The target is the sulfur carrier subunit of molybdopterin synthase from Prochlorococcus marinus. Its binding site is formed largely by loops, including the C-terminal tail, with neighbouring helix and strand residues.

Target sequence: MKNNTSQIKVLLFAELSEKYGWDEKYLSLDLIEDKKAKSILKHININVAHQSIIVAINKEISSLEATVKDNDEVAFMPIFTGG

The binder is an antibody Fv with this starting sequence: VH: EVQLVESGGGLVQPGGSLRLSCAASGFTSSDSLDNWVRQAPGKGLEWVGEIKTIANVSTTHYAESVKGRFTISRDDSKNSLYLQMNSLKTEDTAVYYCARIPITYTGGRFKKSTDMPWGQGTTVTVSS VL: DIVMTQTPLSLSVTPGQPASISCKSSQSLQHYDDRNYLNWVLQKPGQSPQRLIYEASNRDSGVPDRFSGSGSGTDFTLKISRVEAEDVGVYYCMQWLEGLTFGQGTKLEIK

The predicted pose of the binder on its target:
Amino acid sequence: MKNNTSQIKVLLFAELSEKYGWDEKYLSLDLIEDKKAKSILKHININVAHQSIIVAINKEISSLEATVKDNDEVAFMPIFTGG
Amino acid sequence: EVQLVESGGGLVQPGGSLRLSCAASGFTSSDSLDNWVRQAPGKGLEWVGEIKTIANVSTTHYAESVKGRFTISRDDSKNSLYLQMNSLKTEDTAVYYCARIPITYTGGRFKKSTDMPWGQGTTVTVSS
Amino acid sequence: DIVMTQTPLSLSVTPGQPASISCKSSQSLQHYDDRNYLNWVLQKPGQSPQRLIYEASNRDSGVPDRFSGSGSGTDFTLKISRVEAEDVGVYYCMQWLEGLTFGQGTKLEIK
Repeated sequence: MKNNTSQIKVLLFAELSEKYGWDEKYLSLDLIEDKKAKSILKHININVAHQSIIVAINKEISSLEATVKDNDEVAFMPIFTGG
Repeated sequence: EVQLVESGGGLVQPGGSLRLSCAASGFTSSDSLDNWVRQAPGKGLEWVGEIKTIANVSTTHYAESVKGRFTISRDDSKNSLYLQMNSLKTEDTAVYYCARIPITYTGGRFKKSTDMPWGQGTTVTVSS
Repeated sequence: DIVMTQTPLSLSVTPGQPASISCKSSQSLQHYDDRNYLNWVLQKPGQSPQRLIYEASNRDSGVPDRFSGSGSGTDFTLKISRVEAEDVGVYYCMQWLEGLTFGQGTKLEIK
């Protein structure tokens, strides 16, 4: 029997962690309307260009359009713009 | 210096298929953010879709108007970006441009240039 | 989707006079690093698009300093301090925060 508590772990790396002051949080998946990785960013109020971010779900690089499931680990890594 | 050349455009009937190519020279990065953009006659620029490739994993994202009909792919052995267009409609008539932004991994982080090289475009006409 | 709205859509300018183009987005384009993900692109007649300004205010290499970009959040402006004949074309604002979206374009002509 599955636990009815839906939860995900969210990780921020590099400049994102520095800007927002944390590197790991647990969130209720029920707070994410469409269960998409991009909607996690909106929910936690992180403004990042979608073309300048890498998302990994359970340590595998994924799309921001990917569906997130209970107990997933979702990591956000910025692509630094420079040059 | 990066140069991009689109090709493969032509006249095709509605419901047909066509594959566009974007051949690159001077582009050596295996990681990149690549885009297709189009411009219908007398109209403005419209984004078509992207392919982002990081550590040999590619993810794609498409404009709603082309989703399910168009597919972006890469062939690194030919240093080329492709747009496969199926179930073509008259509203797909446009000049198609590619844009490729290399991504490098240095000092433990991913970086992209502010440069955005563009091709010259290839014309697709969808008409009965 | 982020909607980009340009005004005016057409501009006729006497050489040597200034020009100003407004671009408004339906959502803030400000990134976590305080950069604004708004580019200005010029398409000269018969040519492919070329970027003029990136991140709201940075001129691309080779772009004359008579071009300047300003603004943040949802309101952005491209200014040409003294219009020259070579500036003729269609100017687009472009967001790249979520996908890529272009404004309708502003056609600049010499009077």

Binder residues are marked HC (heavy chain) or LC (light chain), and unmarked residues belong to the target. Numbering is sequential along each chain. All structures and binding effects described here are computed rather than measured.

## Candidate 1: HC Leu33Thr

Due to HC Leu33Thr, the predicted interaction is severely undermined. The original leucine, in CDR-H1, rests against Gln51, whereas the variant cannot be placed reliably on the target. A shorter, β-branched side chain probably fails to cover the glutamine.

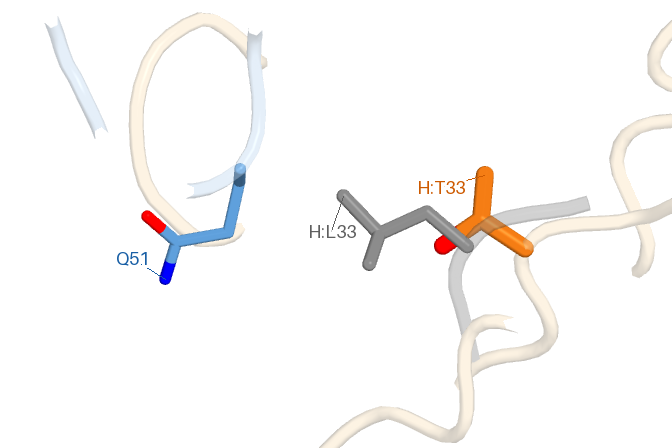
HC Leu33Thr beside Gln51, with the old side chain in gray, the new one in orange and the target in blue. These views use one predicted model apiece and draw its polar contacts as dashes; only those that persist from model to model count as bonds in the text.

## Candidate 2: HC Ile103Met

According to the prediction, HC Ile103Met makes the binder worse at holding the target. The CDR-H3 isoleucine meets Ile79, but methionine yields no dependable complex, suggesting that hydrophobicity alone is insufficient here.

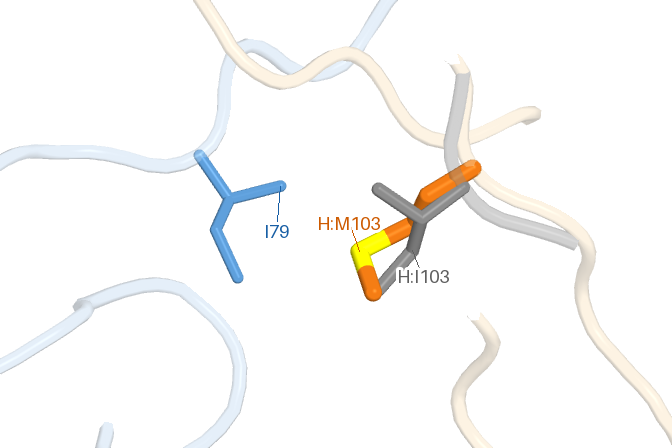
HC Ile103Met beside Ile79.

## Candidate 3: LC His31Asp and Tyr32Leu

For this binder, combining LC His31Asp and LC Tyr32Leu is expected to hinder binding. In CDR-L1, the histidine lies against Val48 and Ala49 and hydrogen-bonds to the Ala49 backbone. The tyrosine spreads across Glu15, Leu16, Lys19, Tyr20, Asn47 and Val48. The variant's placement is uncertain, and the two effects cannot be separated.

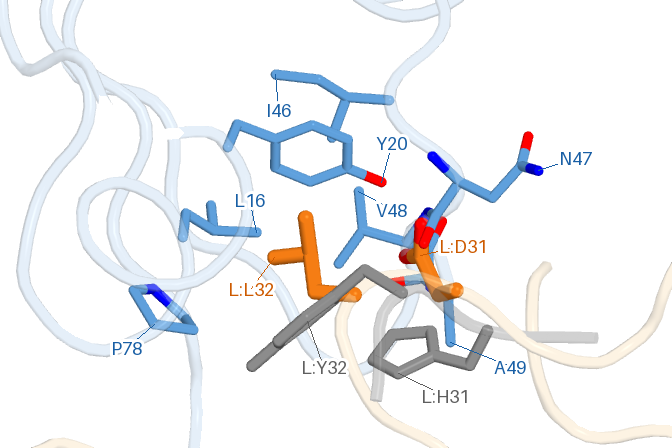
LC His31Asp and Tyr32Leu, overlaid on the earlier pose near Leu16, Tyr20, Val48 and Ala49.

## Candidate 4: LC Tyr32Gly

Due to LC Tyr32Gly, the modelled interaction is greatly weakened. Glycine could in principle keep the tyrosine's backbone hydrogen bond to Asn47, yet no convincing complex emerges. Losing the ring that spans the target's helix and loop is the likely cause, perhaps with added flexibility.

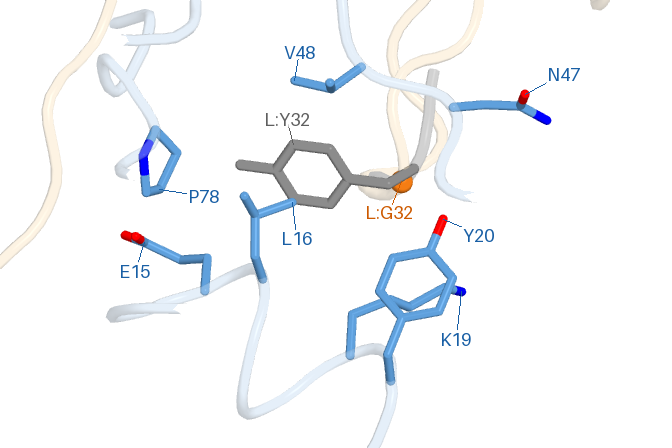
LC Tyr32Gly, overlaid on the earlier pose near Leu16, Lys19, Tyr20 and Asn47.

## Candidate 5: HC Leu33Asn

According to the prediction, HC Leu33Asn makes the binder far worse at holding the target. Leucine's contact with Gln51 gives way to an unresolved binding mode. Asparagine has a similar shape, so its polarity may be the problem.

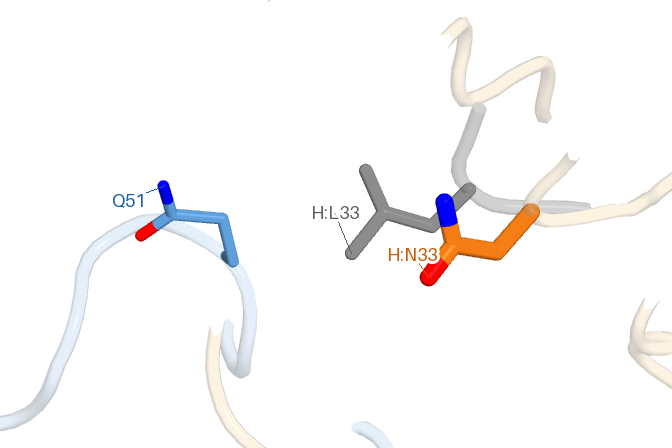
HC Leu33Asn beside Gln51.

## Candidate 6: HC Leu33Phe and Arg109Pro

Together, HC Leu33Phe and HC Arg109Pro are predicted to hinder binding severely. Besides altering the Gln51 contact, they remove an arginine that forms a salt bridge with Glu15 and leans on Phe80. Proline might distort CDR-H3, but the variant has no reliable placement, and this pair alone cannot apportion the loss.

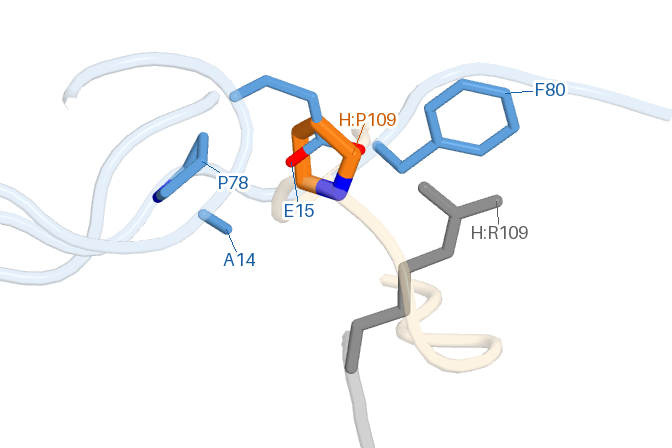
HC Arg109Pro, overlaid on the earlier pose near Glu15 and Phe80.

## Candidate 7: HC Leu33Met

Due to HC Leu33Met, the computed interaction is undermined. Methionine still touches Gln51 and costs less than threonine or asparagine. A flexible nonpolar chain appears to be a partial substitute for leucine.

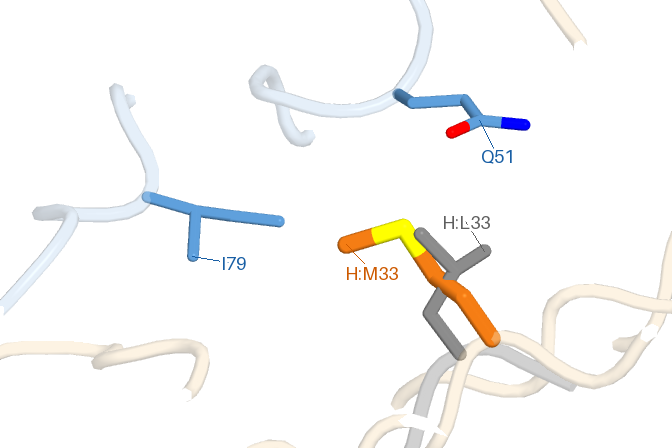
HC Leu33Met beside Gln51 and Ile79.

## Candidate 8: LC Trp96His

According to the prediction, LC Trp96His makes the binder no better or worse at holding the target. The CDR-L3 tryptophan only grazes Gln51 and Thr81, and histidine only grazes Gln51, so neither ring seems to contribute much. The substitution is not retained.

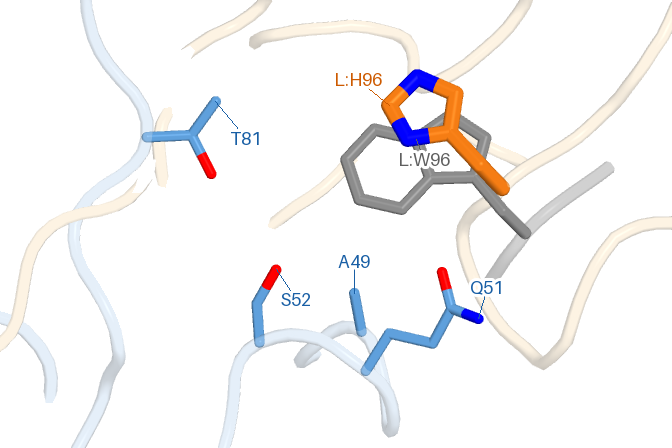
LC Trp96His near Gln51 and Thr81.

## Candidate 9: HC Leu33Phe

For this binder, HC Leu33Phe alone is expected to hinder binding greatly. The leucine's packing against Gln51 is replaced by no well-defined arrangement, possibly because the ring is too bulky. This substitution could suffice to explain candidate 6, although that does not show the proline to be harmless.

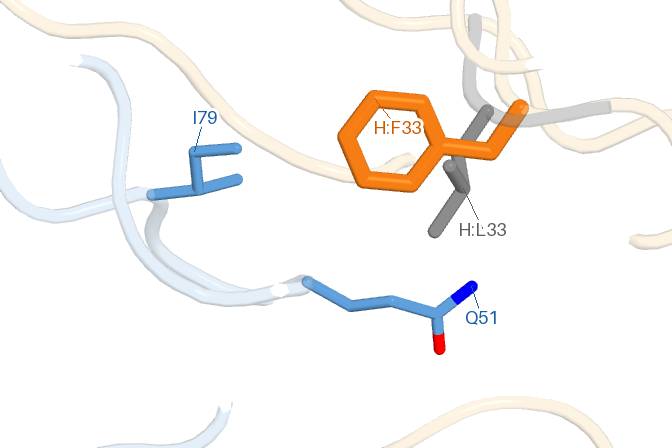
HC Leu33Phe beside Gln51 and Ile79.

## Candidate 10: HC Lys52Met and LC Tyr32Ser

Due to HC Lys52Met and LC Tyr32Ser, the predicted interaction is sharply undermined. Methionine cannot reproduce the CDR-H2 lysine's hydrogen bonds to the backbone of His50 and Ile53, and serine lacks the tyrosine's broad face. Either loss could explain why the variant finds no clear position.

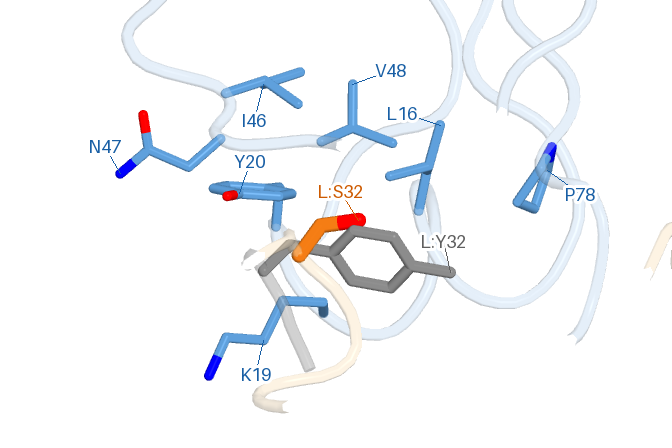
LC Tyr32Ser, overlaid on the earlier pose near Leu16, Tyr20 and Val48.

## Candidate 11: LC Trp96Ser

According to the prediction, LC Trp96Ser makes the binder better at holding the target. Where tryptophan made only glancing contacts, serine hydrogen-bonds to Gln51 through its backbone, although HC Lys112 loses its packing against Ile79. The small residue may let CDR-L3 settle closer to the glutamine. This becomes the best design so far.

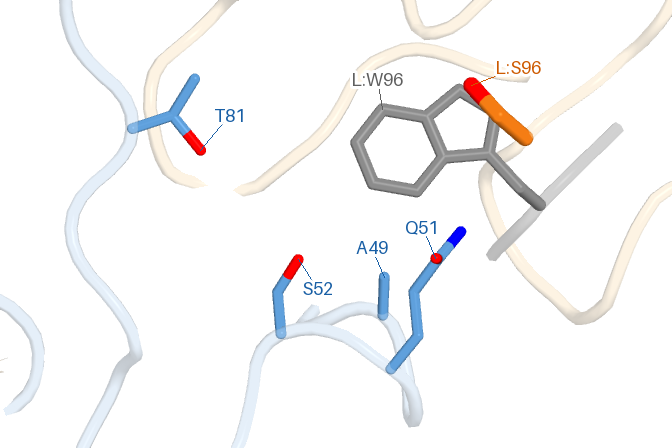
LC Trp96Ser near Ala49, Gln51, Ser52 and Thr81.

## Candidate 12: HC Ile103His and LC Gly99Tyr

Added to that design, HC Ile103His and LC Gly99Tyr are predicted to help binding. Histidine keeps the Ile79 contact. Whereas glycine merely brushed Gln51, tyrosine lies against His50 and Glu65 and hydrogen-bonds to the latter. The framework residue HC His61 also reaches Glu65, while LC Arg35 and LC Tyr37 lose hydrogen bonds to Thr81. The tyrosine's reach is a plausible source of the gain, but neither substitution is tested alone. Both are carried forward.

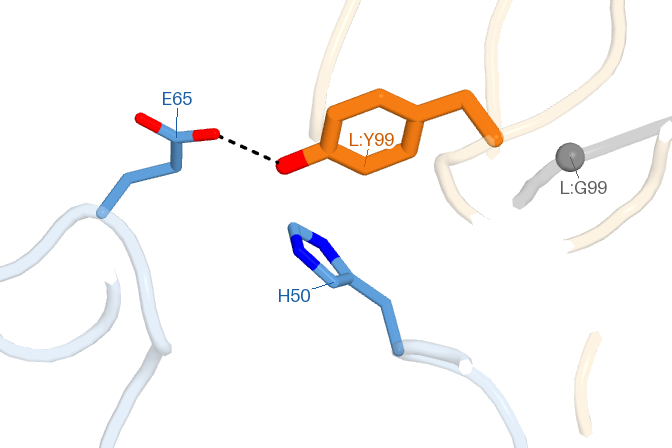
LC Gly99Tyr beside His50 and Glu65.

## Candidate 13: HC Lys112Leu

Due to HC Lys112Leu, the modelled interaction is weaker than in the best design so far. Leucine preserves the backbone pairing with Phe80 and Gly82 but loses lysine's hydrogen bond to Gln51 and its packing with Ser52, Ile79 and Thr81. LC Ser96 also loses its bonds to Gln51. This largely polar region seems to suit a long hydrogen-bond donor.

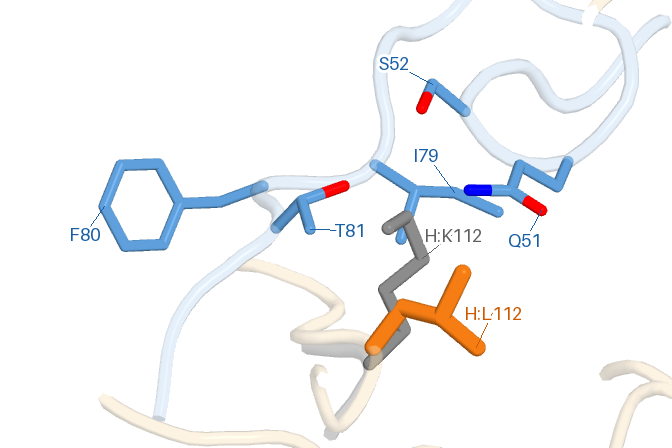
HC Lys112Leu among Gln51, Ser52, Ile79, Phe80 and Thr81.

## Candidate 14: HC Phe110Ala and LC Leu97Ile

According to the prediction, HC Phe110Ala with LC Leu97Ile makes the binder worse at holding the target. Phenylalanine covers the target's Ile54 and Ile79 and pairs with the Phe80 backbone, whereas alanine makes no lasting contact. Other CDR-H3 contacts with Glu15, Ile79 and Gly82 also lapse. The new isoleucine keeps leucine's contacts, so the missing ring is the likelier, though unproven, cause.

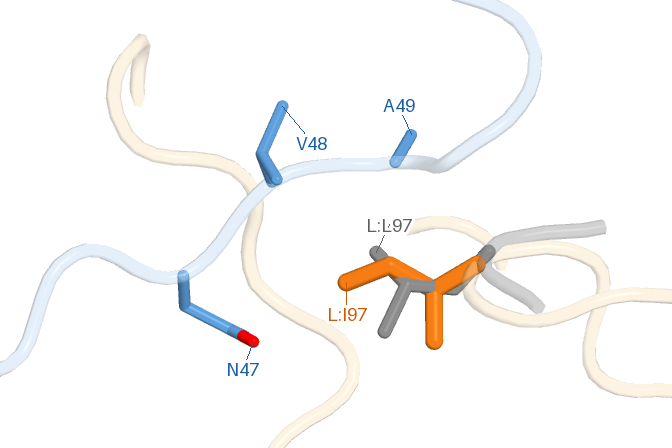
LC Leu97Ile beside Asn47, Val48 and Ala49.

## Candidate 15: HC Arg109Leu and LC Tyr32Thr

For this binder, HC Arg109Leu with LC Tyr32Thr is expected to hinder binding severely. Leucine cannot form the Glu15 salt bridge, threonine is too small to replace the tyrosine ring, and no trustworthy complex results. The effects are confounded, but every candidate lacking this tyrosine fares worse.

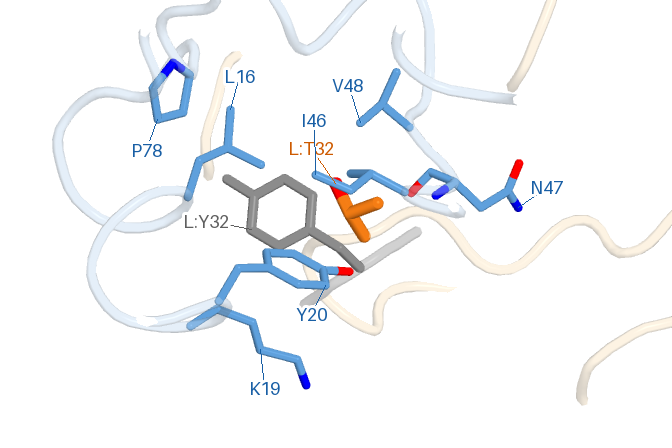
LC Tyr32Thr, overlaid on the earlier pose near Leu16, Tyr20 and Val48.

## Candidate 16: LC Gln30Thr

With LC Gln30Thr, the predicted interaction is essentially undisturbed. Both residues bond to Asn47 through their backbone, which probably explains the tolerance. HC Arg109 loses its salt bridge to Glu15 and HC Lys111 its contact with Gly82, suggesting that neither interaction is essential. The glutamine stays.

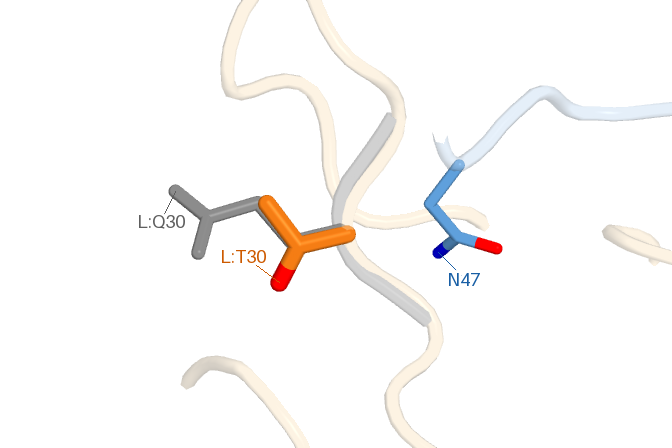
LC Gln30Thr beside Asn47.

## Candidate 17: LC Leu97Tyr

According to the prediction, LC Leu97Tyr makes the binder better at holding the target. Tyrosine retains leucine's packing against Val48 and Ala49 and its backbone pairing with His50, while adding a hydrogen bond to the Val48 backbone. This apparently outweighs the loss of CDR-L1 backbone bonds to Asn47 and Lys19. The substitution joins the best design so far.

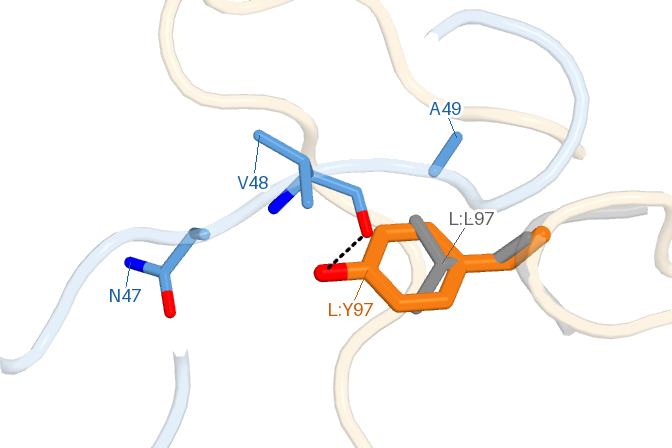
LC Leu97Tyr beside Asn47, Val48 and Ala49.

## Candidate 18: HC Leu33Phe in a new background

For this binder, HC Leu33Phe is predicted to hinder binding. The ring now touches Ile79 as well as Gln51, but HC Lys112 loses its packing with Gln51 and Ser52 and its hydrogen bond to Thr81. The added bulk seems to displace a useful neighbour, and leucine is kept.

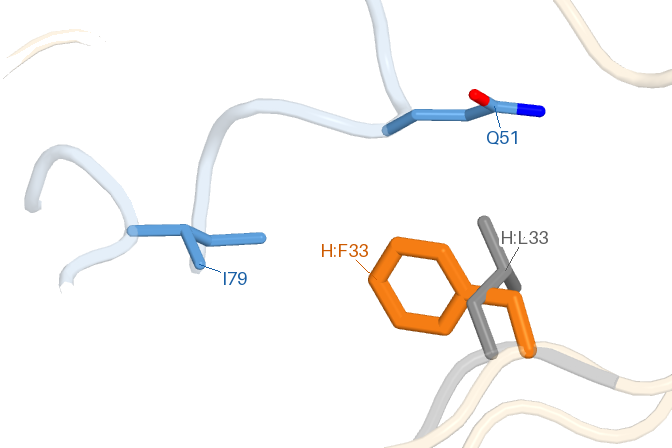
HC Leu33Phe near Gln51 and Ile79.

## The resulting interface

The best design overall is candidate 17, which carries HC Ile103His, LC Trp96Ser, LC Leu97Tyr and LC Gly99Tyr. Its interface is modelled with confidence, and its predicted binding is far better than that of the starting design.

Final sequence: VH: EVQLVESGGGLVQPGGSLRLSCAASGFTSSDSLDNWVRQAPGKGLEWVGEIKTIANVSTTHYAESVKGRFTISRDDSKNSLYLQMNSLKTEDTAVYYCARIPHTYTGGRFKKSTDMPWGQGTTVTVSS VL: DIVMTQTPLSLSVTPGQPASISCKSSQSLQHYDDRNYLNWVLQKPGQSPQRLIYEASNRDSGVPDRFSGSGSGTDFTLKISRVEAEDVGVYYCMQSYEYLTFGQGTKLEIK

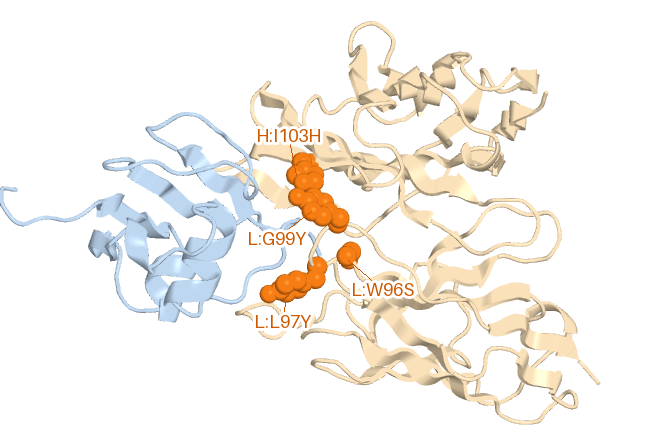
The final complex, with the target in pale blue, the binder in pale orange and side chains that differ from the start as orange spheres.

The predictions favor a binder that surrounds Gln51 without crowding it: a medium-sized nonpolar leucine at HC 33, a long hydrogen-bonding lysine at HC 112 and a small serine at LC 96. They also favor aromatic coverage on either side, with LC Tyr32 across the helix and adjoining loop and, on less direct evidence, HC Phe110 over the target's Ile54 and Ile79. In CDR-L3, tyrosines combine packing with hydrogen bonding, LC Tyr97 at Val48 and LC Tyr99 at Glu65, although the latter is assessed only alongside HC His103. HC Lys52 and LC His31 bond to the target's backbone and appear worth preserving, though neither is varied alone.

The predictions disfavor polar or bulky residues at HC 33, methionine at HC 33 or HC 103, leucine at HC 112, and removal of the ring at LC 32.